# Editing an antibody Fv against a GNAT family N-acetyltransferase

The starting design was an antibody Fv modelled across several strands and adjoining loops of a GNAT family N-acetyltransferase from Paracoccaceae.

Target: MRAVLREARTTDAAACAAILRDWAAETPWYPRSDPPEAREGAVAARMRQGLGIVAESDRIDGFILLEGGYVACLYVARGARGKGLGARLLDAAKELRPALLLWTHAANTGARAFYEREGFVATGASDGADNAERLPDIEYVWRQGETR

Starting design: VH: QVQLQQSDAELVKPGASVKISCKASGYIYTNLPIHWAKQKPEQGLEWIGYINLESGKEKYNEKFKGKATLTADKSSSTAYMQLNSLTSEDSAVYFCKRNAFDHWGQGTTLTVSS VL: DIQMTQSPASLSVSVGETVTITCRASENIDDFLAWYQQKQGKSPQLLVYAADNLEDGVPSRFSGSGSGTQYSLKINSLQSEDFGSYYCQHAYSYPRTFGGGTRLEIK

With each chain numbered sequentially, heavy-chain CDR-H1 lay against target E67 to Y70, and CDR-H2 reached target D130. Heavy-chain F101 rested on a patch including target V141 and R143, while the light chain followed target V121 to S126. All structures and binding effects were computed rather than measured.

## Step 1

Heavy-chain I28->M/light-chain F32->S replaced an isoleucine grazing target E67 and G68 and a ring covering target A122 to A125 and I138. The variant was predicted to bind far less strongly, and the start remained the working design. No reliable pose emerged. Lost ring packing may have contributed, but neither edit was isolated.

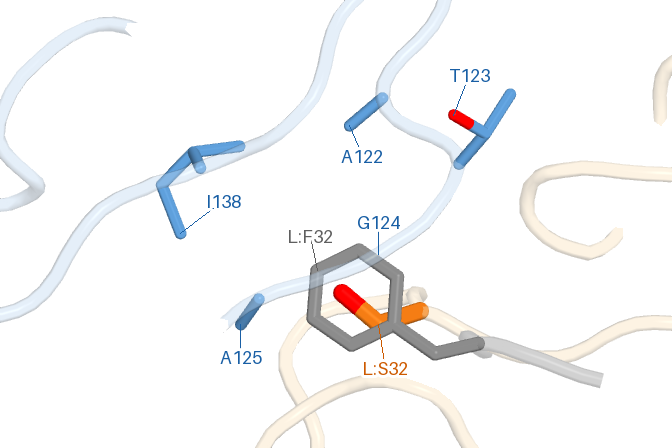
Light-chain F32->S, old side chain gray and new orange, with target A122 to A125 and I138 in blue. Dashes in these pictures mark polar contacts in a single prediction; the text goes by what most predictions agree on, which may be fewer bonds.

## Step 2

Light-chain A91->Y/S93->M was examined next. The alanine shared a backbone hydrogen bond with target A125, which the serine only brushed. Predicted binding was greatly diminished, and both edits were dropped. The variant could not be placed with confidence; a bulky tyrosine may have crowded the closely paired backbones.

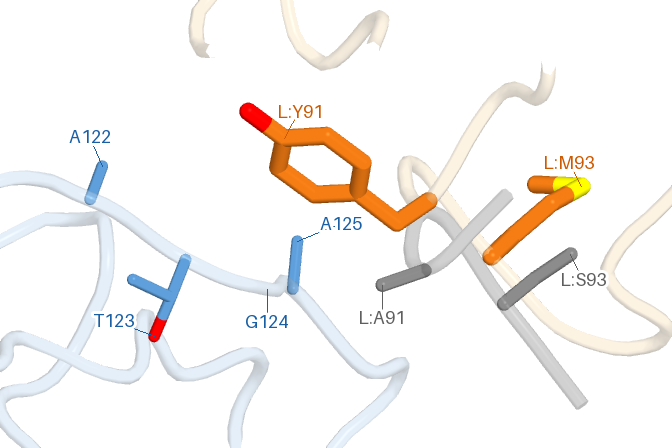
Light-chain A91->Y/S93->M beside target A122 to A125.

## Step 3

Heavy-chain F101->E/light-chain Y92->M removed one ring contacting target A99, L101, V141 and R143 and another skimming target A125 and S126. With these installed, the Fv was predicted to be a roughly equivalent binder and was not kept. The glutamate's backbone hydrogen-bonded to target R143, and light-chain E55 packed against that arginine, perhaps offsetting the lost hydrophobic contact.

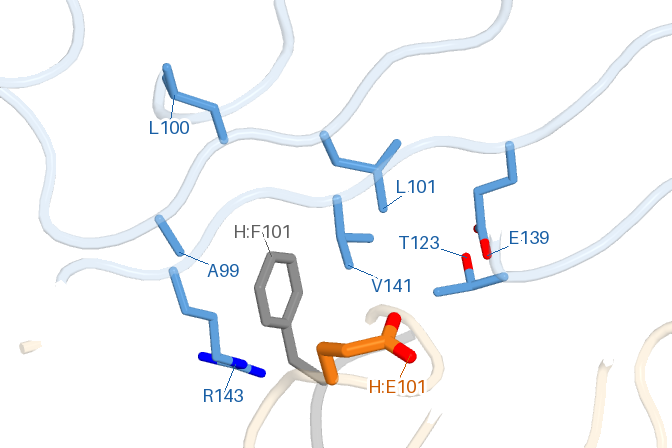
Heavy-chain F101->E near target A99, L101, V141 and R143.

## Step 4

Heavy-chain P33->K/A100->V changed a CDR-H1 proline without stable target contact and a CDR-H3 alanine whose backbone hydrogen-bonded to target R143. The variant was predicted to bind more strongly and became the working design.

The valine packed against target T123 in place of that bond, and the lysine grazed target W103. Heavy-chain N31 gained packing with that tryptophan, while heavy-chain K57 lost its hydrogen bond to target D130. The added packing may have outweighed the lost bonds, though neither edit could be credited alone.

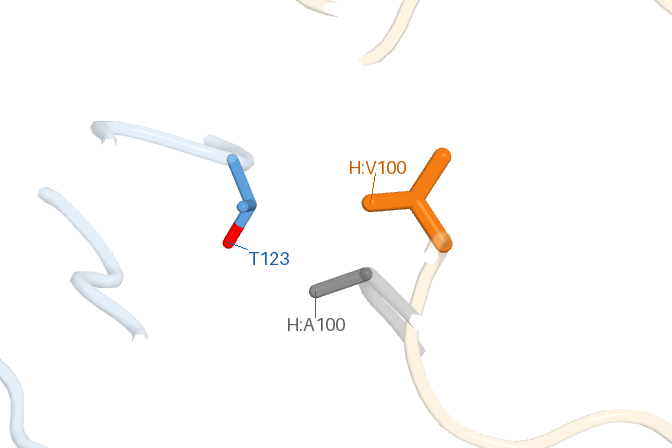
Heavy-chain A100->V beside target T123, with the old binder superposed on the new pose.

## Step 5

Heavy-chain Y50->S/V100->T altered a tyrosine hydrogen-bonded to target D130 and the valine on target T123. Computed binding was diminished, and the pair was discarded. The serine, probably too short, held no contact, and the more polar threonine only brushed target T123 and E139. New salt bridges from heavy-chain K33 and K59 to target D130 and D127, respectively, apparently did not compensate.

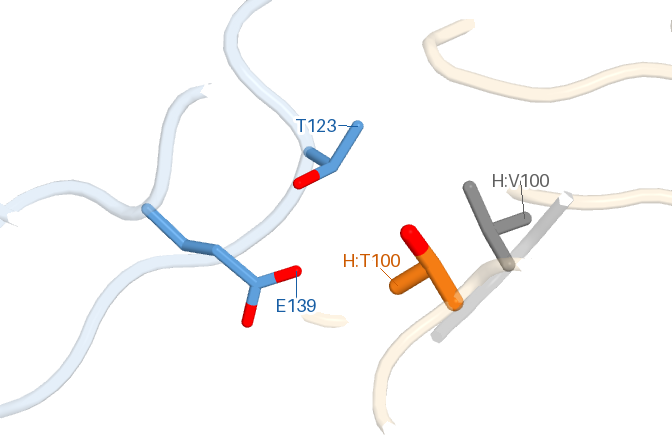
Heavy-chain V100->T near target T123 and E139.

## Step 6

Heavy-chain F101->N/light-chain R96->E replaced the ring on target V141 and R143 and an arginine hydrogen-bonded to the target A125 backbone. With these installed, the Fv was expected to be an inferior binder and was set aside. The asparagine made no lasting contact, and the glutamate merely grazed target A125. Glutamate cannot donate a hydrogen bond to a backbone carbonyl, which may explain part of the decline.

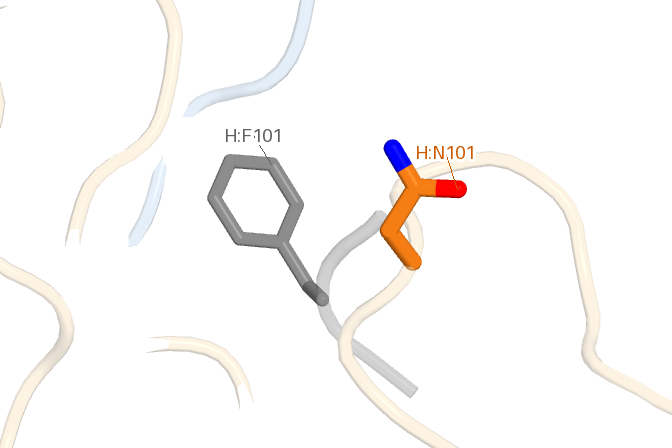
Heavy-chain F101->N, with the old binder superposed on the new pose.

## Step 7

Heavy-chain Y29->H/light-chain Y92->K exchanged two tyrosines, the first by now lacking stable target contact and the second skimming target A125 and S126. The variant was predicted to bind more strongly and became the working design.

The histidine packed against target Y70 and W103, whereas the lysine stayed as peripheral as its predecessor. The fit of a compact ring against two aromatic side chains was the likelier cause, although the edits were not separated.

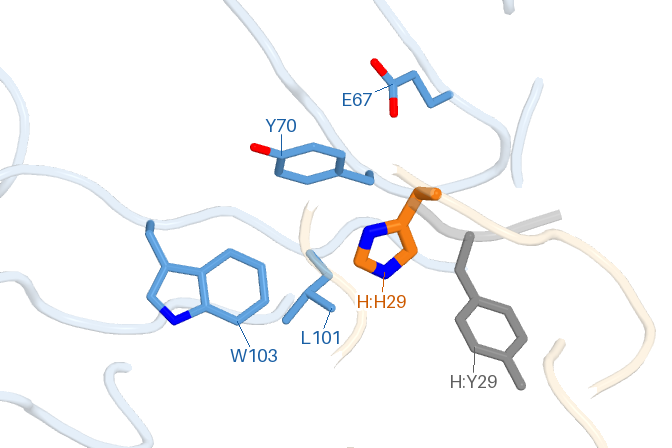
Heavy-chain Y29->H near target Y70 and W103, with the old binder superposed on the new pose.

## Step 8

Here heavy-chain T30->R/Y50->K was examined. The threonine held target E67 through packing and through backbone and side-chain hydrogen bonds, and the tyrosine bonded to target D130. Modelled binding was diminished, so neither edit was retained. The arginine formed a salt bridge with target E67 and a hydrogen bond with target Q49, and the lysine paired with target D130. However, the arginine also approached target R46, and repulsion and the cost of desolvating charges may have outweighed those gains.

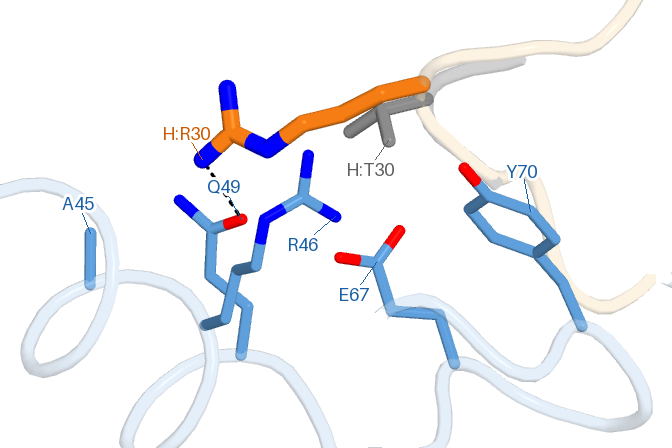
Heavy-chain T30->R among target R46, Q49 and E67.

## Step 9

Heavy-chain T30->D/light-chain K92->R changed the threonine on target E67 and the lysine skimming target A125 and S126. The result was an inferior binder by prediction and was dropped. The aspartate paired with target R46 but sat near the like-charged target E67, and heavy-chain H29 lost target W103. The arginine remained marginal. With opposite target charges side by side, either charge at heavy-chain position 30 probably met some repulsion.

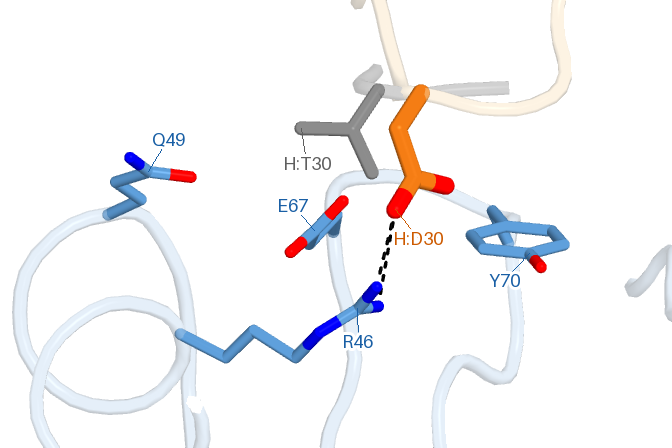
Heavy-chain T30->D near target R46 and E67.

## Step 10

Heavy-chain F101->W/light-chain F32->L enlarged the ring on target V141 and R143 and removed the one spanning target A122 to A125 and I138. The variant was predicted to bind less strongly and was not adopted. The tryptophan packed against target T123 instead, the leucine missed target A125 and I138, and heavy-chain H29 lost target W103. The altered shapes may have shifted the Fv's seating.

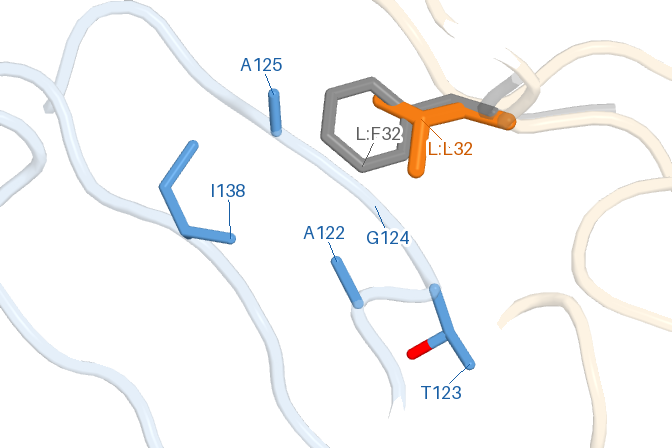
Light-chain F32->L beside target A122 to A125 and I138.

## Step 11

Light-chain F32->P/S93->F replaced the same ring over target A122 to A125 and I138, along with the serine brushing target A125. Predicted binding was reduced, and the working design stood. The proline packed only against target T123, and the new phenylalanine added no firm contact. Proline may also have distorted CDR-L1.

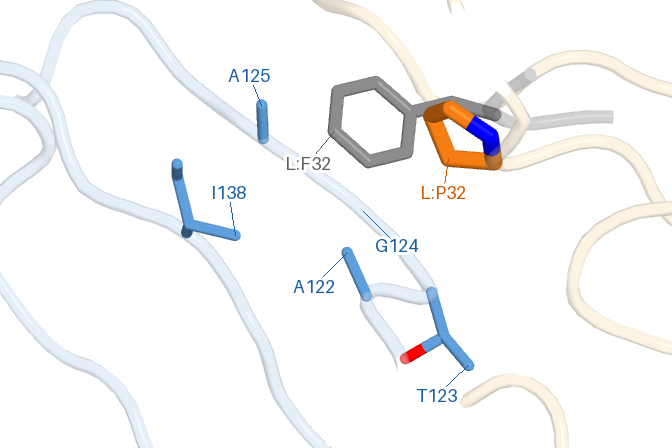
Light-chain F32->P beside target A122 to A125 and I138.

## Step 12

Light-chain A50->L/R96->W changed an alanine grazing target V121 to T123 and the arginine bonded to the target A125 backbone. With these installed, the Fv was predicted to be a far inferior binder and was discarded. Without a dependable pose, crowding against the target strand and loss of the hydrogen bond remained conjectures.

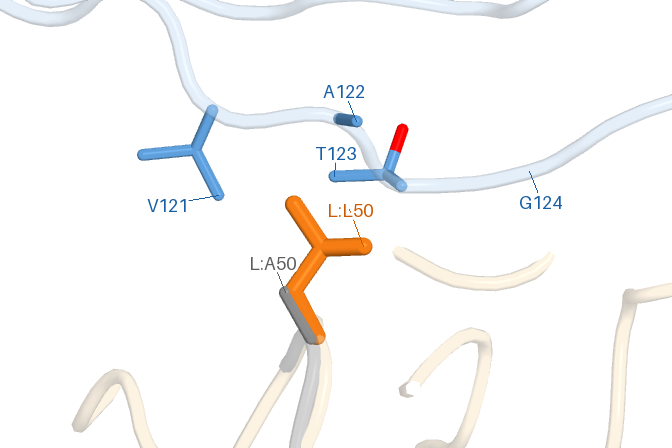
Light-chain A50->L near target V121 to G124, with the variant superposed on the earlier design's pose.

## Step 13

Light-chain Y49->R/E55->D altered a framework tyrosine lying on target V121 and a glutamate salt-bridged to target R143. The variant was expected to bind less strongly and was not kept. The aspartate preserved the bridge, but the arginine, packed against target V121 and T123, brought positive charge near target R143. That repulsion may have contributed, as may the departure of heavy-chain H29 from target Y70 and W103.

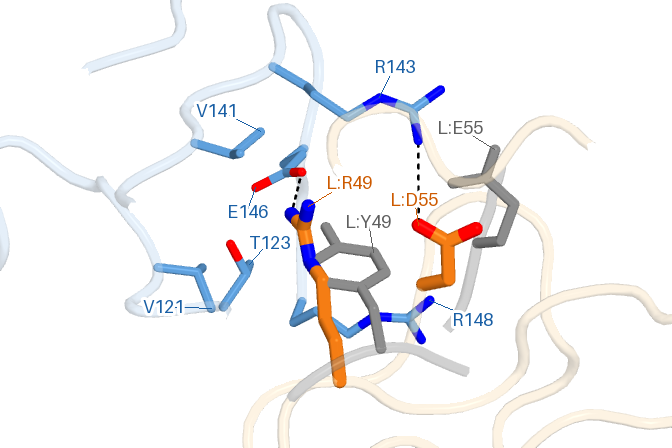
Light-chain Y49->R/E55->D near target V121, T123 and R143.

## Step 14

Heavy-chain N31->W/R98->W was examined next. The asparagine lay against target Y70 and W103, and the arginine grazed target L101. Computed binding was diminished, and both edits were dropped. Heavy-chain W31 kept both aromatic partners, while heavy-chain W98 had no stable contact. Heavy-chain H29 lost both target rings, suggesting that its enlarged neighbour had displaced it.

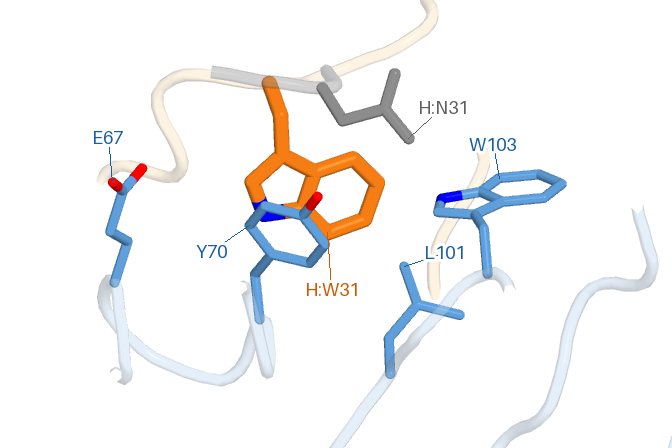
Heavy-chain N31->W near target Y70 and W103.

## Step 15

Heavy-chain N31->I/F101->Q replaced the asparagine on target Y70 and W103 and the ring on target V141 and R143. With these installed, the Fv was modelled as an inferior binder and was set aside. The glutamine retained only target V141, the isoleucine had no stable partner, and heavy-chain H29 again lost both rings. Disengagement from the aromatic patch was a plausible cause.

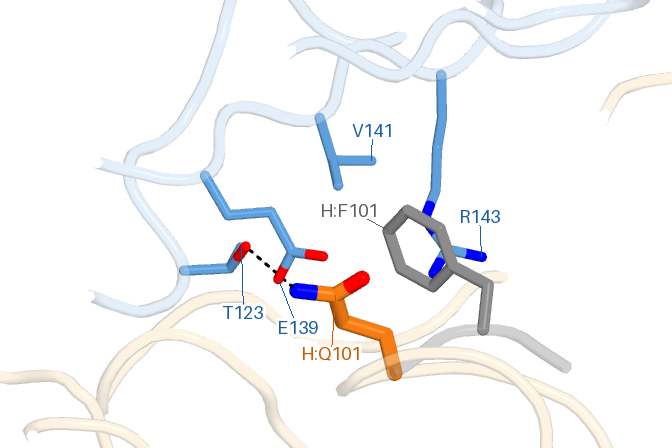
Heavy-chain F101->Q near target V141 and R143.

## Step 16

Heavy-chain T30->S/V100->A trimmed the residues contacting target E67 and T123, respectively. The variant was predicted to bind about as strongly, and the working design was unchanged. The serine kept both hydrogen bonds to target E67, suggesting that the hydroxyl mattered more than the methyl. The alanine met target L101 and heavy-chain F101 gained target A99, perhaps replacing the valine's packing.

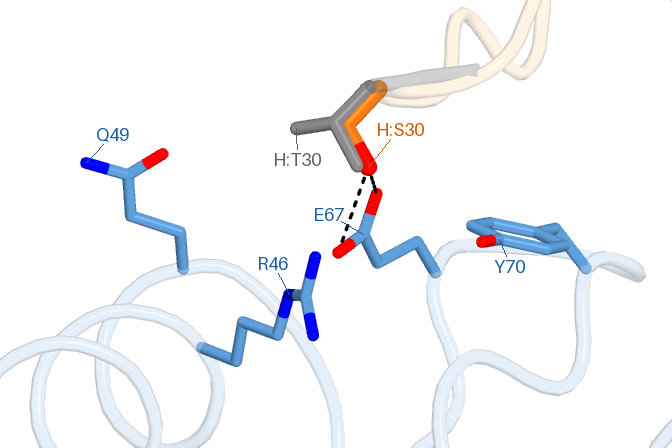
Heavy-chain T30->S near target R46 and E67.

## Step 17

Heavy-chain R98->P/light-chain F32->T changed the arginine grazing target L101 and the ring over target A122 to A125 and I138. Predicted binding was essentially unaffected, and the edits were not carried forward. The proline had no stable contact, and the threonine covered only target T123 and G124. Packing elsewhere may have compensated: heavy-chain N99 gained target L101, heavy-chain F101 gained target A99, and light-chain A50 gained target V121.

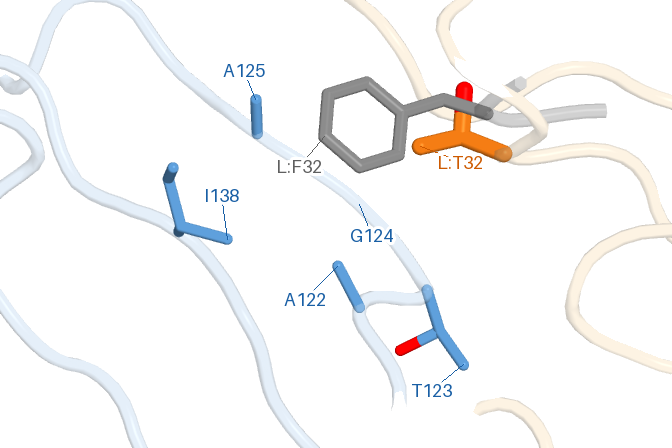
Light-chain F32->T beside target A122 to A125 and I138.

## The final design and the target's preferences

The best design carried heavy-chain Y29->H/P33->K/A100->V and light-chain Y92->K. It had a confidently modelled interface and was predicted to bind far more strongly than the start.

Final design: VH: QVQLQQSDAELVKPGASVKISCKASGYIHTNLKIHWAKQKPEQGLEWIGYINLESGKEKYNEKFKGKATLTADKSSSTAYMQLNSLTSEDSAVYFCKRNVFDHWGQGTTLTVSS VL: DIQMTQSPASLSVSVGETVTITCRASENIDDFLAWYQQKQGKSPQLLVYAADNLEDGVPSRFSGSGSGTQYSLKINSLQSEDFGSYYCQHAKSYPRTFGGGTRLEIK

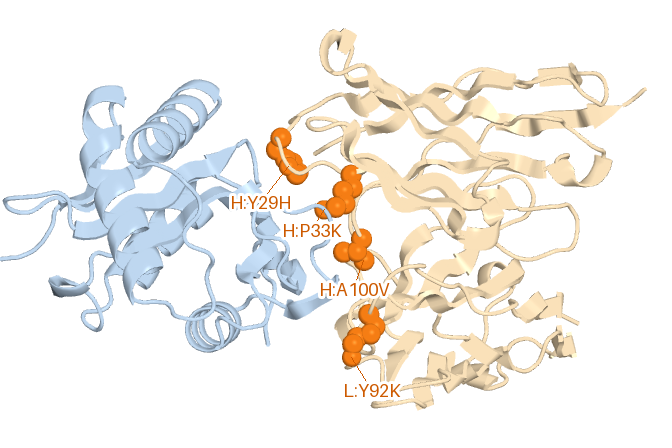
The final complex, with the target pale blue, the binder pale orange and side chains differing from the start as orange spheres.

Because edits came in pairs, preferences at single positions were inferred. In the heavy chain, the predictions favored compact H29 and N31 against target Y70 and W103, a small hydroxyl residue at position 30 for target E67, and Y50 reaching target D130. Small nonpolar residues suited heavy-chain position 100. Heavy-chain F101 covered target V141 and R143, although a variant with glutamate there held level.

In the light chain, the predictions favored small A91 and hydrogen-bond-donating R96 at the target A125 backbone, Y49 on target V121, and acidic residues at positions 55 and 56 beside target R143. Light-chain F32 gave the broadest strand coverage, but threonine was tolerated alongside new packing elsewhere.

The predictions disfavored variants with charge at heavy-chain position 30, positive charge near target R143, added bulk at light-chain positions 50 or 91, or heavy-chain H29 drawn away from its aromatic partners. Extra salt bridges did not reliably make up for lost packing and hydrogen bonds.